# Substitutions in a minibinder against a *Paenibacillus* acetyltransferase

The target is a GNAT family acetyltransferase from *Paenibacillus*.

Target sequence: MNDQLVLSNPSIELKDSYLSFYQEWKQSGEDMVPWVIEKDPENFEDMITWLNNNKQGMNTNGFVANSTYWLVANQIVVGAVNIRHELTDKLFHSGGHIGYGIRPSERWKGYAKELLRLALLKSKRLGILKVLF

Starting binder sequence: MPSYFFIGRTLDISDPNILSEDGPSPELEQLLSLLAEAADGPGRPSPERFPEIRARAREPVDAIQRRRRR

This is the structural model for those sequences.
Amino acid sequence: MNDQLVLSNPSIELKDSYLSFYQEWKQSGEDMVPWVIEKDPENFEDMITWLNNNKQGMNTNGFVANSTYWLVANQIVVGAVNIRHELTDKLFHSGGHIGYGIRPSERWKGYAKELLRLALLKSKRLGILKVLF
Amino acid sequence: MPSYFFIGRTLDISDPNILSEDGPSPELEQLLSLLAEAADGPGRPSPERFPEIRARAREPVDAIQRRRRR
């Protein structure tokens, strides 16, 4: 395996790849995971702003602060992870700290394991040292 | 409510022997492989496999807790 995988902050530079990723999930009919991919990217800059606001806990609809990263392989967005900075009662019983998913066409390549490894390192840097799965 | 795989276990990853920039411990590696099966198939594990995967995850989580102490 020679693919290089990185977790990237959501960014405008990845727009075309992310739109392809979003469209694939949407067309698959599967539940989109993590939940943040359900955000319509039609206004891409607004979506990026929304994701950045989530990091800051600035959304007013009761969500806890949360960080989203995109898994990128060879400049292609292949997956995403969402790390919740703290737990609500609902998350404590059913969601935990980390939501993660790999786009349907890129599964079975070991990407999910690497995504989780990188996400745990991000969690550590965020100060989340006791991670609920 | 999104559907997703959840094992209901908390892991303390603060110990560098469990997780560092050099990588996960063997026990955490094993657990990550099991959690990665949750991304298998259409976005999450098949529900029929949830009890099996949860059962298989028990020992790696327990081993991580033992290693943290010693």

All structures and outcomes described here are computed, not measured, and real binding may differ.

## 1. T10S, L28Y, S33Y and A38S

If the starting binder is given T10S, L28Y, S33Y and A38S, it is predicted to bind the target far worse. Binder position 10 loses its contact with target K130, position 28 leaves target L120, and position 33 gives up its hydrogen bond to target K113. A new hydrogen bond from binder S38 to target Y100 apparently cannot compensate. The starting binder remains the working design.

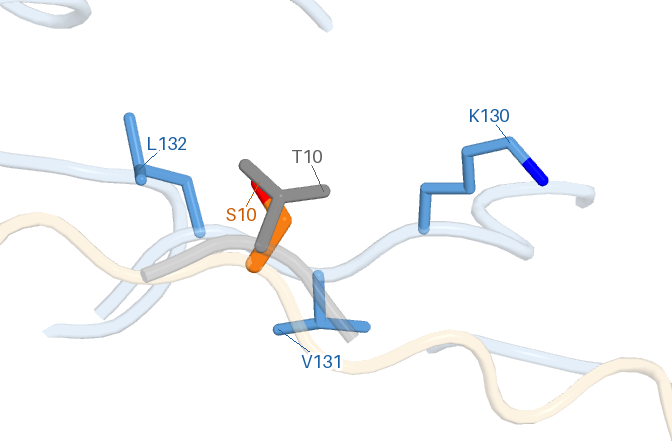
T10S near target K130, V131 and L132, with the old side chain gray, the new one orange and target residues blue. Throughout, dashed lines are the polar contacts of just the one model drawn; the text goes by what most predictions agree on, which may be fewer bonds.

## 2. A36F and A38L

According to the prediction, A36F and A38L make the binder far worse at holding the target. Binder A36 sits against target A112 and K113, whereas the phenylalanine meets target G110 instead. Binder L38 finds no lasting partner, and binder L35 loses its backbone hydrogen bond to target Y100. The added bulk may unseat the binder's first helix.

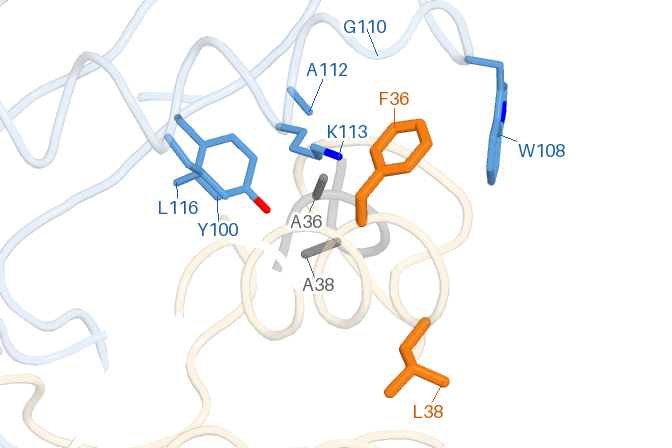
A36F and A38L near target Y100, G110, A112 and K113.

## 3. E21D and S33R

In predicted binding, the E21D and S33R mutant is essentially unchanged. The shorter binder D21 loses the salt bridge to target R125, while binder R33 lies against target K113 without the serine's hydrogen bond. Neither polar link therefore seems essential, and the working design is retained.

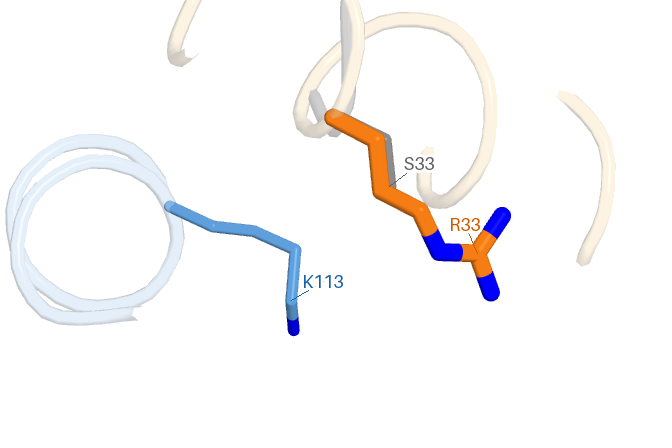
S33R beside target K113.

## 4. S20E and L32Y

Owing to S20E and L32Y, the complex is expected to weaken. Binder L32 rests on target R117, and the tyrosine extends this to target K113, L116 and L120, while binder E20 has no stable partner. However, binder P24 and L28 lose target R117 and L120, respectively, suggesting that the ring gains its contacts at its neighbours' expense.

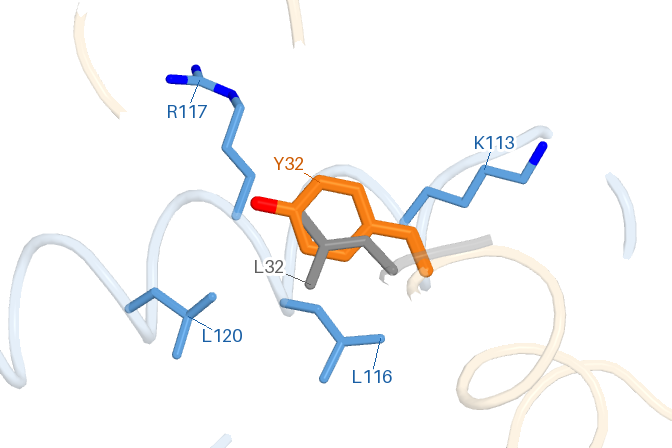
L32Y among target K113, L116, R117 and L120.

## 5. Y4A, L11Q, I13M and L32F

Given Y4A, L11Q, I13M and L32F, the binder is expected to bind far worse. Binder Q11 preserves the strand pairing with target V131, binder A4 meets target Y100, and binder F32 spreads across the target helix. Yet binder M13 loses target K124, and binder L19 separates from target L120 and L121. A loosened loop is a plausible cause, though no single substitution can be blamed.

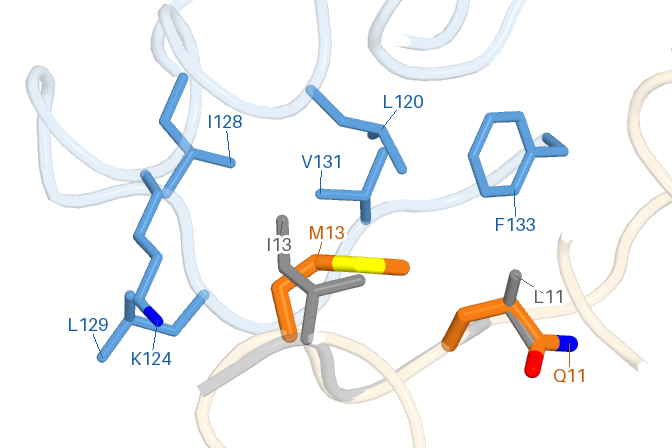
I13M and L11Q near target L120, K124, V131 and F133.

## 6. D15E and R44I

The prediction is that D15E and R44I leave the binder about as good at holding the target. Neither loop position engages it consistently in the working design. Binder E15 now grazes target K124 and binder I44 leans on target E30, contacts that are probably too peripheral to matter. Neither substitution is kept.

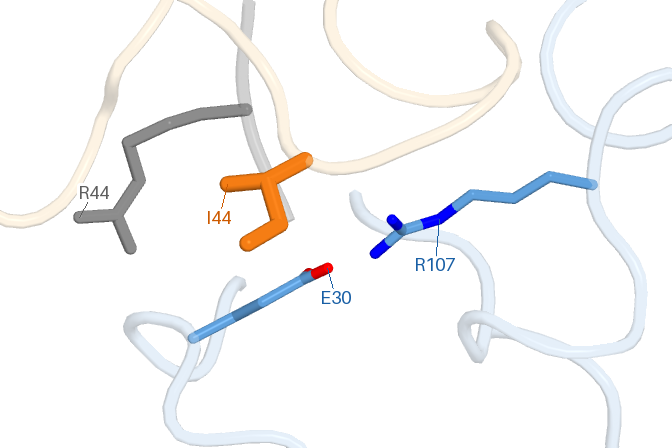
R44I near target E30 and R107, with the old binder superimposed on the new pose.

## 7. P42M and G43A

As far as modelled binding goes, the P42M and G43A mutant is much the same, and it is not adopted. Binder P42 only skims target R107, whereas the methionine reaches target W25, D31 and V33. Binder A43 stays as marginal as the glycine. The contacts do not explain why the methionine's reach brings no gain.

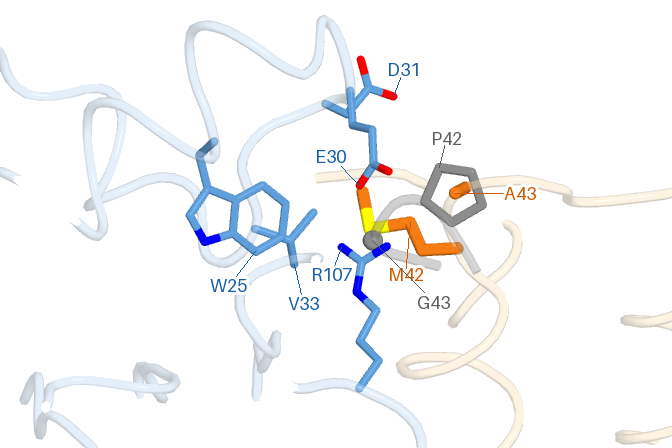
P42M and G43A near target W25, D31, V33 and R107.

## 8. Y4Q, T10Y, I13Y and L28I

With Y4Q, T10Y, I13Y and L28I, the complex is predicted to weaken. Binder Q4 hydrogen-bonds to target R84, binder Y10 reaches target F92, and binder Y13 bonds to the backbone of target K124 and I128. Against these gains, binder position 28 loses target L120. That loss may matter, and new hydrogen bonds often yield little because they replace bonds to water.

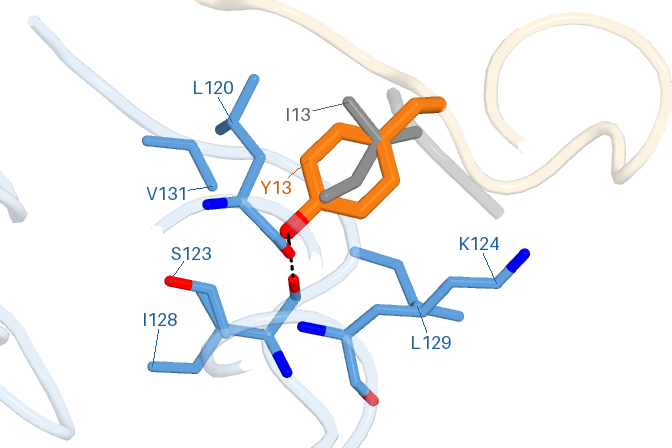
I13Y near target L120, K124, I128 and L129.

## 9. L11F, D15S, S33L and A36D

If the binder receives L11F, D15S, S33L and A36D, it is predicted to bind worse. Binder F11 keeps the leucine's contacts, binder S15 merely brushes target K124, and binder L33 lacks the serine's hydrogen bond to target K113. Binder D36 bonds to the backbone of target A112 and K113, but stripping water from a carboxylate in this close fit may cost more than those bonds return.

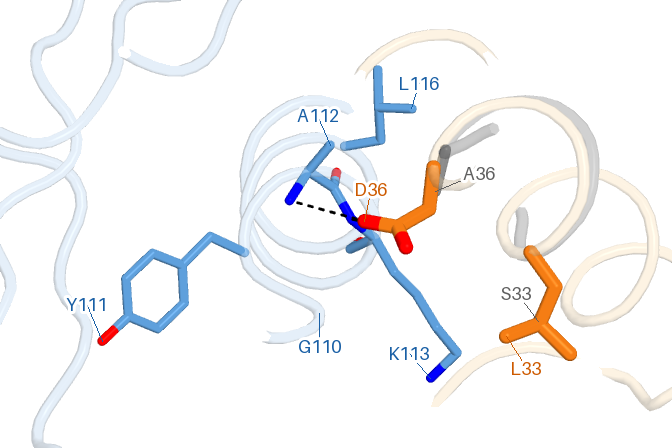
A36D and S33L near target G110, A112 and K113.

## 10. A36L and A38G

According to the prediction, A36L and A38G leave the binder worse at holding the target. Binder L36 retains target A112 and K113 and adds target Y100 and L116. As in mutant 2, however, binder L35 loses its backbone hydrogen bond to target Y100, again suggesting crowding. Binder G38 gives up a faint contact with the same tyrosine, and its flexibility may destabilise the helix.

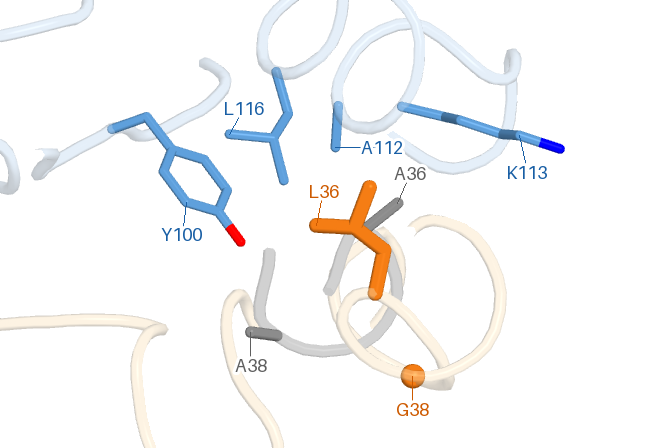
A36L and A38G near target Y100, A112, K113 and L116.

## 11. M1F, Y4E, P45F and R67K

In predicted binding, the M1F, Y4E, P45F and R67K mutant is improved. Binder M1 has no settled partner, but the phenylalanine nestles among target W35, F63, R84 and L91, a largely hydrophobic patch suited to an aromatic ring, and its backbone bonds to target S94. Where binder Y4 only grazes target S94 and G95, the glutamate forms a salt bridge with target R84 and a hydrogen bond to the backbone of target W35.

Binder F45 and K67 make no lasting target contact, so the anchored N-terminus is the likeliest explanation, although no substitution is tested alone. All four enter the working design.

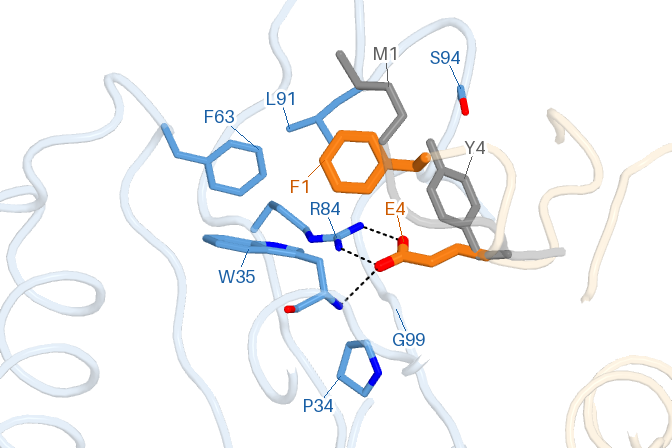
M1F and Y4E near target W35, F63, R84 and L91, with the old binder superimposed on the new pose.

## 12. I13V and E29S

With I13V and E29S, the complex is expected to hold about as before. Binder V13 loses target V131 but still fits against target L120, K124 and L129. Binder S29 exchanges the glutamate's salt bridge to target K113 for hydrogen bonds to the same lysine. Both smaller residues seem to preserve enough of the original interaction, but the working design stays as it is.

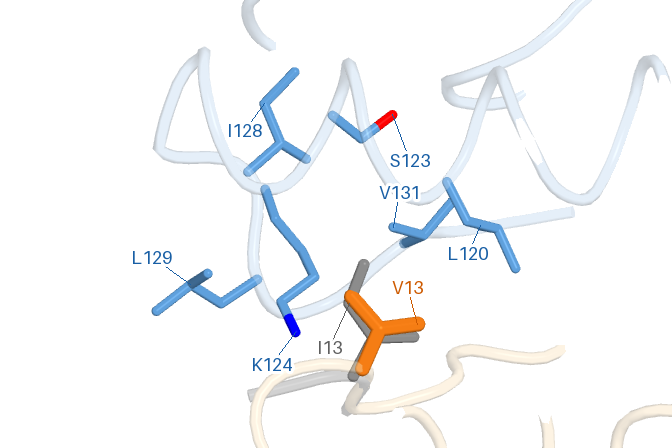
I13V near target L120, K124, L129 and V131.

## 13. E4W, L11S, L28I and F45L

If given E4W, L11S, L28I and F45L, the binder is expected to bind far worse. Binder W4 loses the glutamate's links to target R84 and W35, and binder F1 comes away from target W35, R84 and L91. Binder I28 scarcely reaches target L120, while binder S11 keeps the strand pairing and binder L45 stays unengaged. The N-terminal anchor appears to come undone, perhaps because the glutamate helps to position the phenylalanine.

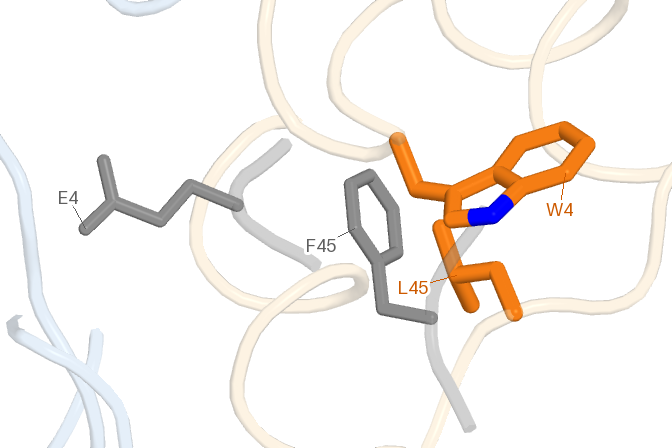
E4W and F45L, with the old binder superimposed on the new pose and no target residue near enough to draw.

## 14. S14A and E29S

By the prediction, S14A and E29S make the binder neither appreciably better nor worse at holding the target. Binder A14 stays against target L129 and adds a backbone hydrogen bond to target K124. Binder S29 again replaces the salt bridge to target K113 with hydrogen bonds, supporting the view that this charge is dispensable. The working design stands.

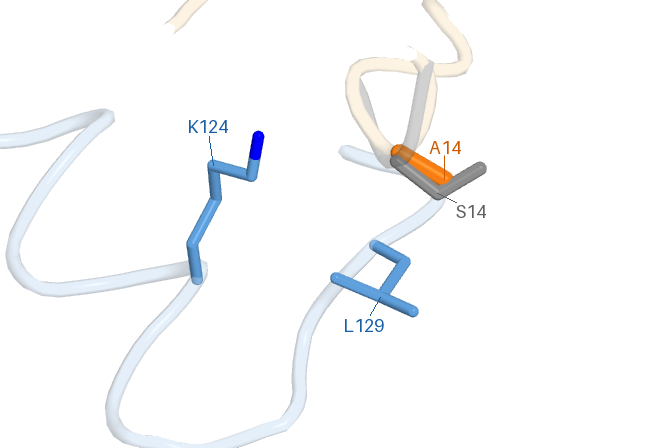
S14A beside target K124 and L129.

## 15. G8M, L32Q, S33W and P42D

In modelled binding, the G8M, L32Q, S33W and P42D mutant is severely impaired. Binder position 32 shifts from target R117 to K113, which binder W33 hardly reaches, and binder D42 has no firm partner. Binder M8 keeps its backbone bond to target F133, but neighbouring I7 loses its own, and binder F1 slips from target S94 and G95. The damage seems spread over helix, strand and N-terminus.

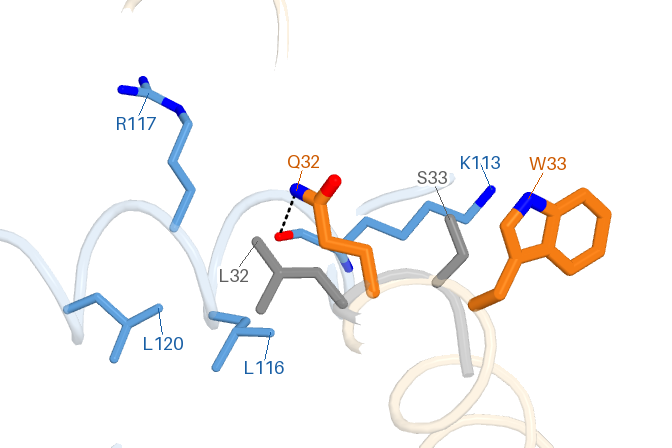
L32Q and S33W near target K113, L116, R117 and L120.

## 16. I13V and P60V

Owing to I13V and P60V, the complex is predicted to strengthen greatly, and both are kept. Binder V13 fits against target L120, K124, L129 and V131 as the isoleucine does, though without the backbone bond to K124. Elsewhere, binder L31, P42 and F45 gain target F133, R107 and W108, respectively, while binder L19 loses target L120.

Binder position 60, in the second helix, makes no lasting target contact before or after. Because proline disrupts helical hydrogen bonding, replacing it may let the binder settle differently. The neutral result with I13V in mutant 12 fits this reading, but P60V is never tested alone.

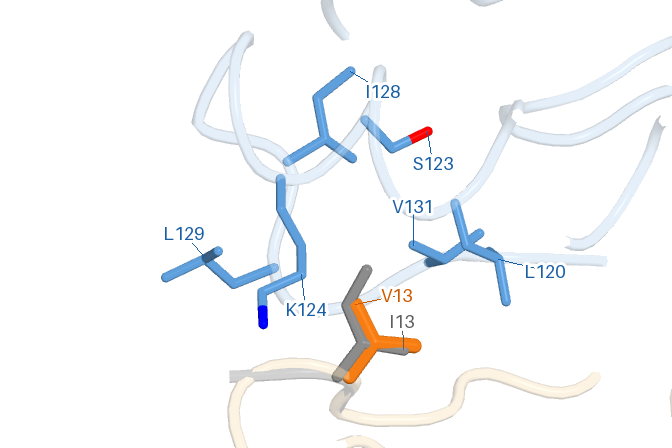
I13V among target L120, K124, L129 and V131.

## What the target wants from a binder

The best design is mutant 16, which carries M1F, Y4E, I13V, P45F, P60V and R67K. It is predicted to bind far better than the starting binder, with a confidently modelled interface.

Final sequence: FPSEFFIGRTLDVSDPNILSEDGPSPELEQLLSLLAEAADGPGRFSPERFPEIRARAREVVDAIQRKRRR

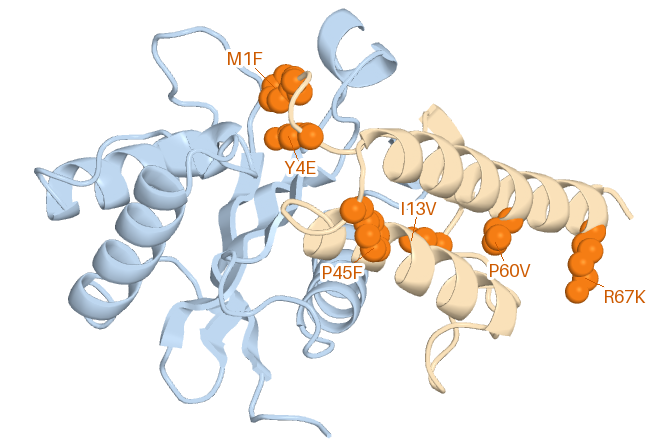
The final complex, with the target pale blue, the binder pale orange and side chains that differ from the start as orange spheres.

The predictions favour an aromatic ring at binder position 1, against target W35, F63 and L91, together with an acidic residue at position 4 for target R84. Binder F6 covers target H93 to G96, and binder residues 7 to 13 form backbone bonds with target F133, V131 and L129, ending in a compact, branched valine or isoleucine.

Along the binder's first helix, they favour leucines at 28 and 32 facing target L120 and R117, leucines at 31 and 35 facing target F133, and a small alanine at 36 against target A112 and K113. The binder segment from 39 to 45 meets target R107 and W108, possibly helped by removing the proline at 60.

The binder changes to avoid, each seen only alongside others, are bulk or charge at 36, aromatic residues or glutamine at 32, aromatic residues at 33, methionine or tyrosine at 13, tryptophan at 4, and replacement of L11 or L28. Extra contacts generally bring no predicted benefit when they loosen these anchors.